Client: The target is the ascorbate-specific PTS system EIIA component from Mycoplasma pneumoniae: MTKLDFKAVLKQHHTVRLHQTAQDWKQAIQLCIHPLIAAKLVQPAYFDDILKSVAQYGPYFIIAENVAMPHAQNNGTVQQNCFSLVTLKEPVYFDNDPRPVRLLIGLAATSAAIHTTEALPQIAALVEDTQVVKDLLDCCDETSLFAVIDRVNLHKYLT

The starting minibinder is: MLEYQKIFKKIFPKKFDETVELRKKSDAEKLSELVKSFPDEHPAIIAFIFFELIEVLIEKRAQ

In silico complex, binder last:
Amino acid sequence: MTKLDFKAVLKQHHTVRLHQTAQDWKQAIQLCIHPLIAAKLVQPAYFDDILKSVAQYGPYFIIAENVAMPHAQNNGTVQQNCFSLVTLKEPVYFDNDPRPVRLLIGLAATSAAIHTTEALPQIAALVEDTQVVKDLLDCCDETSLFAVIDRVNLHKYLT
Amino acid sequence: MLEYQKIFKKIFPKKFDETVELRKKSDAEKLSELVKSFPDEHPAIIAFIFFELIEVLIEKRAQ
């Protein structure tokens, strides 16, 4: 199988959206999943599956200060392994949760193995450095965004 | 305790206890192994383990 690459997917499918405005957390999730739907990487129902998971478990995918990774189990709706990256001008909040979210990394994996052994390790390498997250939030264009990503060894936790 | 943490403790009490102990020990390597080996059928459970892993990684880089 072709190994999933965070930067390559973002570039190839044009799934970066910077300094967006979202009225609420649903719109923020929509901002990060819509590009995946438009590129035919996931089906529209994948967005609904994420909303169902939040209704069932709460905002389980807030993984660090300012960082969420919207995703759901693949129920036949993921056509290709993919990521999106959205930054917000102003934070959104999930219901009854005081944690602000400004960086959303949308993700979809075709299998459990790819999710846990390829996607999550790359996200960990990216967001473990809080200065990297701060710099990503400040980027106004894709050139500067990818320059920040290039400072990170995204393969650090891959096996 | 957050709702997804309660689910994890109920379904996989030994793995939940292991995650809590690894977090207390700041054992990033074993938390990473646990994330990679866990079945994807429980996305909220995987996300909890991953959250604990990320907390440890941030702490280690701050040192």

Consultant: Every structure and outcome here is a computed prediction, with no experiment to confirm it.

Client: Is the binder's I46T variant better, worse or a tie?

Consultant: Far worse, by prediction. In helix 4, I46 rests against target T116. Threonine touches both T116 and target H115, but the binder shifts and its K36 loses a hydrogen bond to the backbone of target Y157. A smaller, more polar side chain may seat the helix poorly. The start remains the working design.

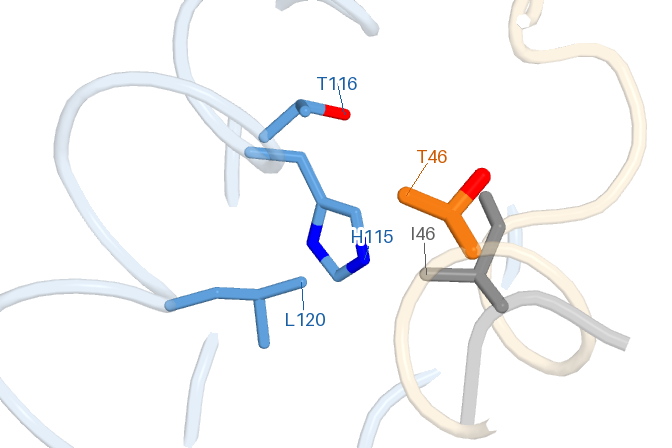
I46T, with the old side chain gray, the new one orange, and target H115, T116 and L120 blue. Each close-up shows one of several predicted models, with close polar atoms joined by dashes; only those that persist from model to model count as bonds in the text.

Client: Would R61H make a stronger or a weaker candidate?

Consultant: Far weaker, the prediction suggests. R61, late in helix 4, lies against target E128 and forms a salt bridge with target D129. With histidine, the binder cannot be placed reliably. Being shorter and mostly uncharged, histidine probably serves this acidic patch poorly.

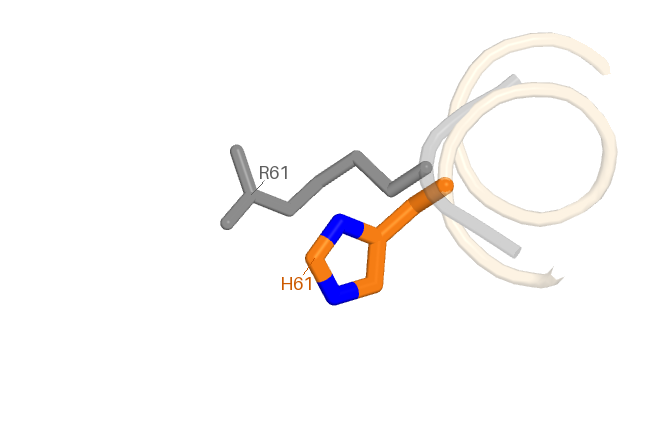
R61H, with the old binder laid onto the new pose and no target residue close enough to draw.

Client: Does S32L leave affinity intact?

Consultant: Predicted affinity actually increases. S32 in helix 3 has no lasting contact with the target, whereas leucine reaches target Y157, plausibly covering part of its ring with a nonpolar surface. Binder K36 also gains a hydrogen bond to target T159. S32L joins the working design.

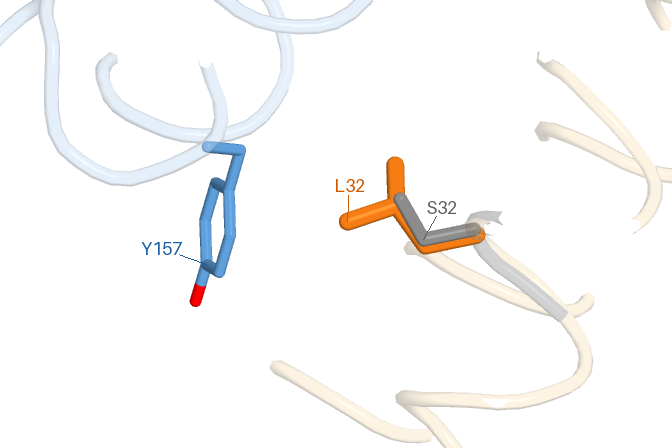
S32L beside target Y157.

Client: With I11T, is binding tightened or loosened?

Consultant: Neither, as modelled. Neither side chain holds a steady target contact from this helix 1 position. Elsewhere, binder H42 gains a hydrogen bond to target Y57 while binder F8 loses touch with it. The working design keeps I11.

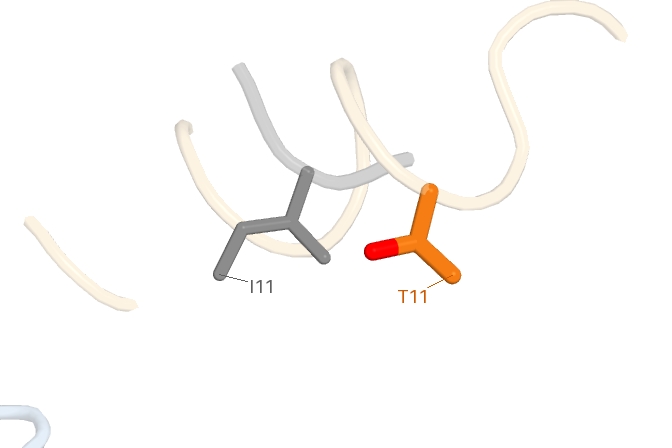
I11T, with no target residue near enough to show.

Client: How would you describe the impact of I46L on binding?

Consultant: Negative, according to the prediction. The side chain leaves target T116 for target L120. Leucine is as large and about as nonpolar as isoleucine but branches farther from the backbone, so shape appears to matter here. I46 stays.

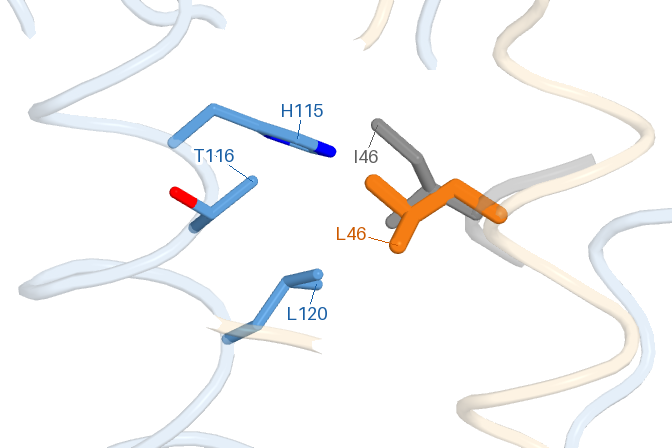
I46L near target H115, T116 and L120.

Client: Is the binder worse after F51K than the working design is?

Consultant: No, it is predicted to bind better. Both side chains lean on target I63 from helix 4, so that contact doesn't explain the gain. Lysine may keep the nonpolar contact through its carbon chain while its charged tip faces water. F51K is carried forward.

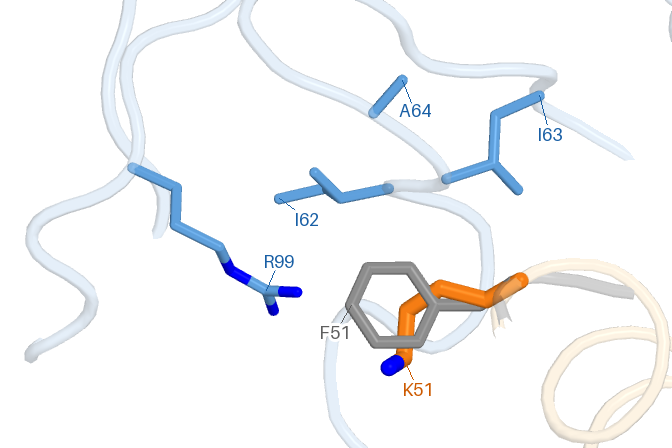
F51K with target I62, I63, A64 and R99.

Client: How would you tag I46Q: better, worse or tie?

Consultant: Worse, as computed. In the working design, I46 touches target H115 and T116. Glutamine hydrogen-bonds to H115 and meets target L120, but binder K36 loses its hydrogen bonds to target T116 and T159. The new polar contact apparently fails to compensate.

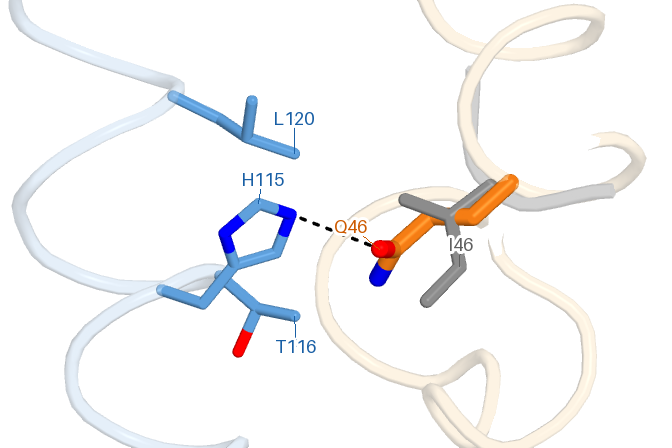
I46Q alongside target H115, T116 and L120.

Client: Would the A44Y variant be a stronger or a weaker candidate?

Consultant: Neither; it is predicted to be equivalent. A44 in helix 4 sits against target Y57 and Y60, and tyrosine keeps the same partners. There seems to be room for a ring but no reward for it, so alanine stays.

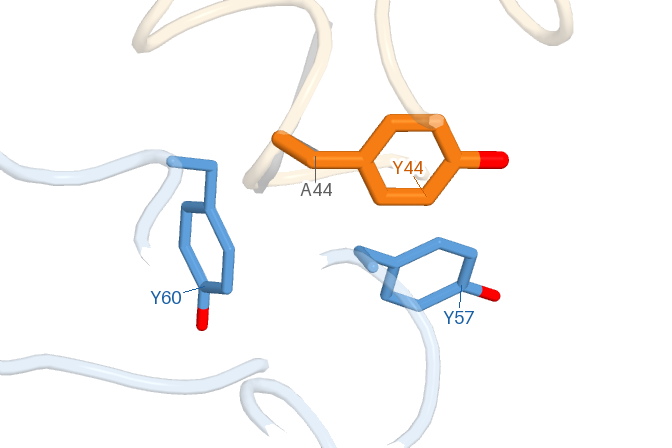
A44Y next to target Y57 and Y60.

Client: Does affinity survive P43F?

Consultant: No, predicted affinity drops sharply. P43, at the start of helix 4, touches target Q73, while the phenylalanine variant has no dependable placement on the target. Proline may help define where the helix begins, or the bulky ring may simply not fit.

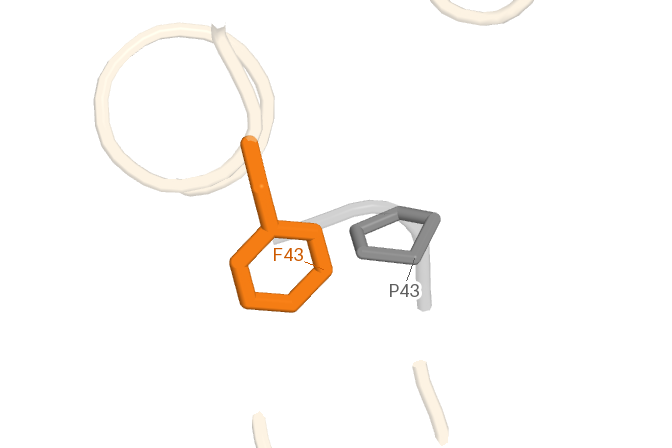
P43F, with the old binder overlaid on the new pose and no target residue within drawing range.

Client: Does F50L tighten or loosen binding?

Consultant: It loosens it slightly, by prediction. From helix 4, F50 nestles among target I63, M69, L120, I123 and A124. Leucine no longer reaches I123 or A124, which suggests that it suits this hydrophobic patch but fills it less completely. F50 stays.

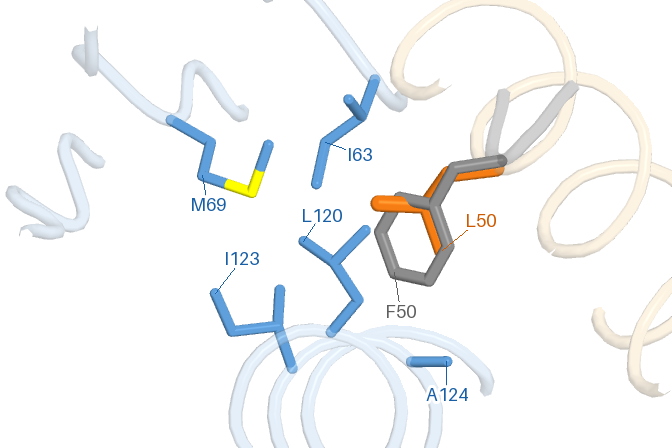
F50L among target I63, M69, L120, I123 and A124.

Client: What impact does V35I have?

Consultant: A negligible one is expected. V35 in helix 3 only grazes target T116 and L120. Isoleucine meets T116 more fully, but the backbone of binder K36 loses its hydrogen bond to that residue, perhaps cancelling any benefit. Valine stays.

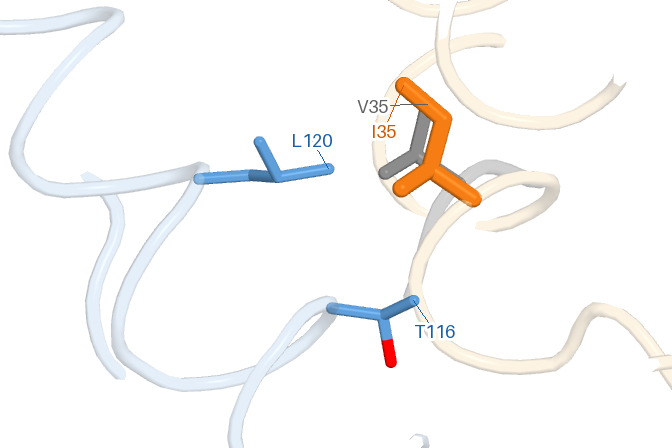
V35I near target T116 and L120.

Client: Does V35S make a worse binder than the working design?

Consultant: Yes, its modelled binding is worse. Serine just brushes target T116 and misses target L120, and binder K36 loses its hydrogen bonds to target T116 and T159. Since isoleucine is tolerated, this position seems to need some nonpolar bulk.

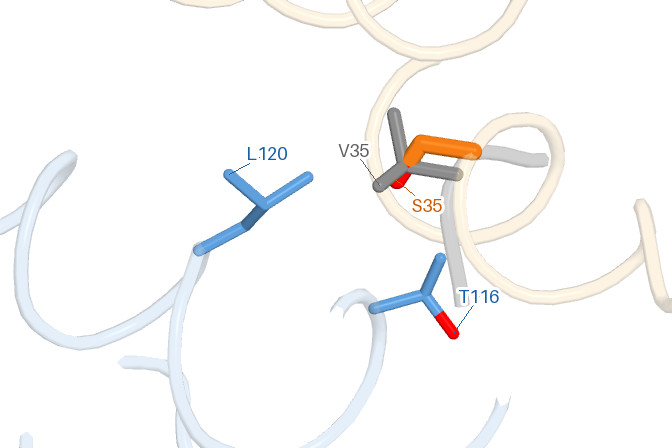
V35S with target T116 and L120.

Client: Better, worse or a tie for F8L?

Consultant: Better, the prediction says. F8 in helix 1 has no stable target contact in the working design, while leucine settles against target Y57. Binder Y4 trades Y57 for target G58, and binder L2 meets target P98 and R99. The smaller side chain may let helix 1 sit more snugly. F8L enters the working design.

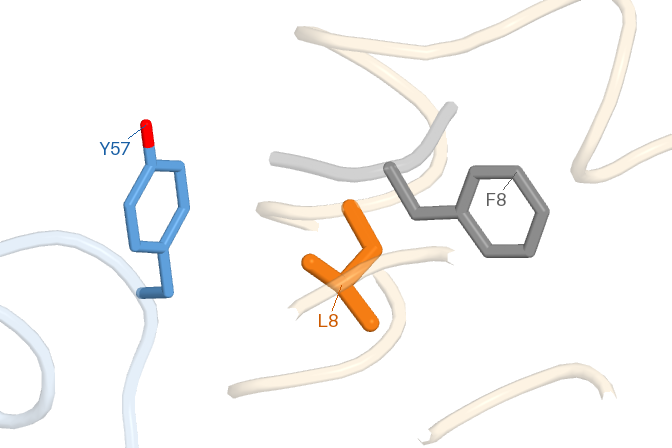
F8L beside target Y57, with the old binder laid onto the new pose.

Client: Is L57R a stronger or a weaker candidate?

Consultant: It is computed to be about equal. Binder L57 in helix 4 lies against target E128 and Y157. Arginine adds a salt bridge to the former and a hydrogen bond to the latter, but approaches positively charged target K156, which may offset both. Leucine is retained.

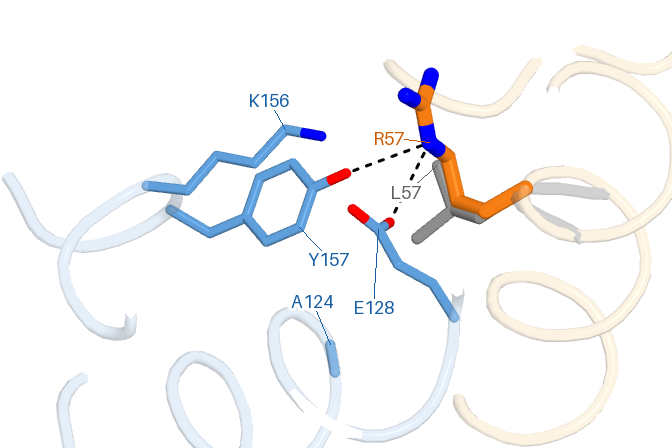
L57R with target A124, E128, K156 and Y157.

Client: Does K51E leave affinity intact?

Consultant: Yes, predicted affinity holds. Glutamate contacts target I63 just as lysine does. Reversing the charge matters little, so lysine's advantage over phenylalanine is unlikely to come from being positive; a flexible, polar side chain may be enough. K51 stays.

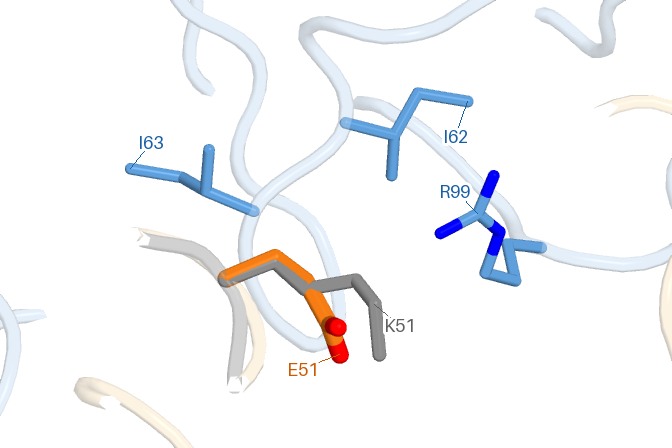
K51E near target I62, I63 and R99.

Client: With Y4W, is binding tighter or looser?

Consultant: Looser, as modelled. Both rings reach from helix 1 to target G58, P59, Y60 and R99. Binder L2 loses contact with R99, while binder H42 gains a hydrogen bond to target Q73, so the contacts offer no clear explanation. Y4 stays.

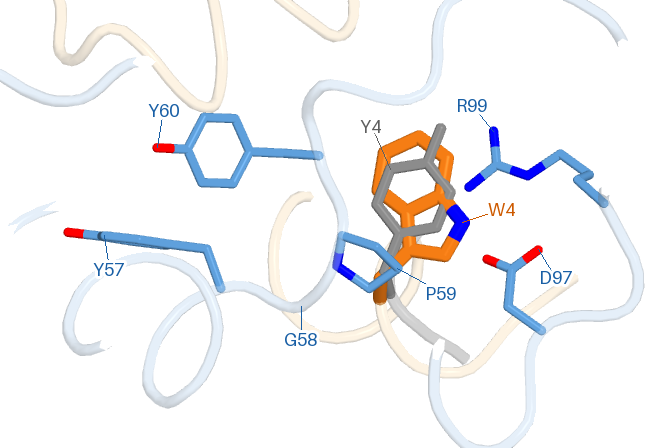
Y4W among target Y57, G58, P59, Y60, D97 and R99.

Client: Which design is best overall?

Consultant: The one with the replacements F8L/S32L/F51K, predicted to bind far better than the start: MLEYQKILKKIFPKKFDETVELRKKSDAEKLLELVKSFPDEHPAIIAFIFKELIEVLIEKRAQ

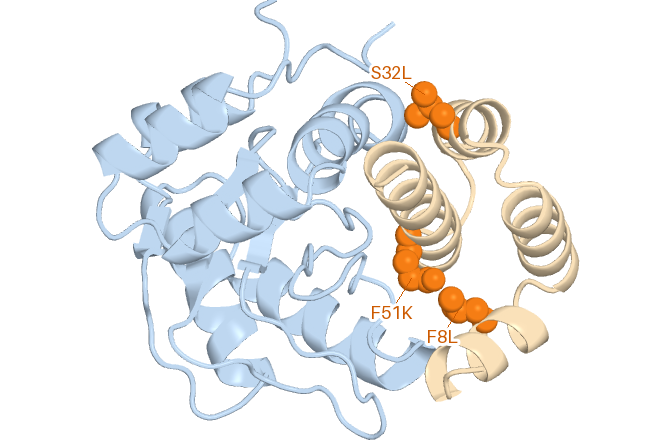
The whole final complex, with the target pale blue, the binder pale orange and side chains that differ from the start as orange spheres.

Client: What does this target want from a binder?

Consultant: The predictions favor a largely nonpolar interface built on helix 4. Binder F50 fills the patch around target M69 and I123, and isoleucine at 46 meets target T116. Proline at 43 and arginine at 61, which pairs with target E128 and D129, appear to secure the helix's ends.

On the flanks, they favor leucines at binder positions 8 and 32, against target Y57 and Y157 respectively, along with tyrosine at 4 and valine or isoleucine at 35. Position 51 suits a long polar side chain of either charge, while 11, 44 and 57 show some latitude.

They argue against histidine at 61, phenylalanine at 43, serine at 35, tryptophan at 4, and threonine, glutamine or even leucine at 46.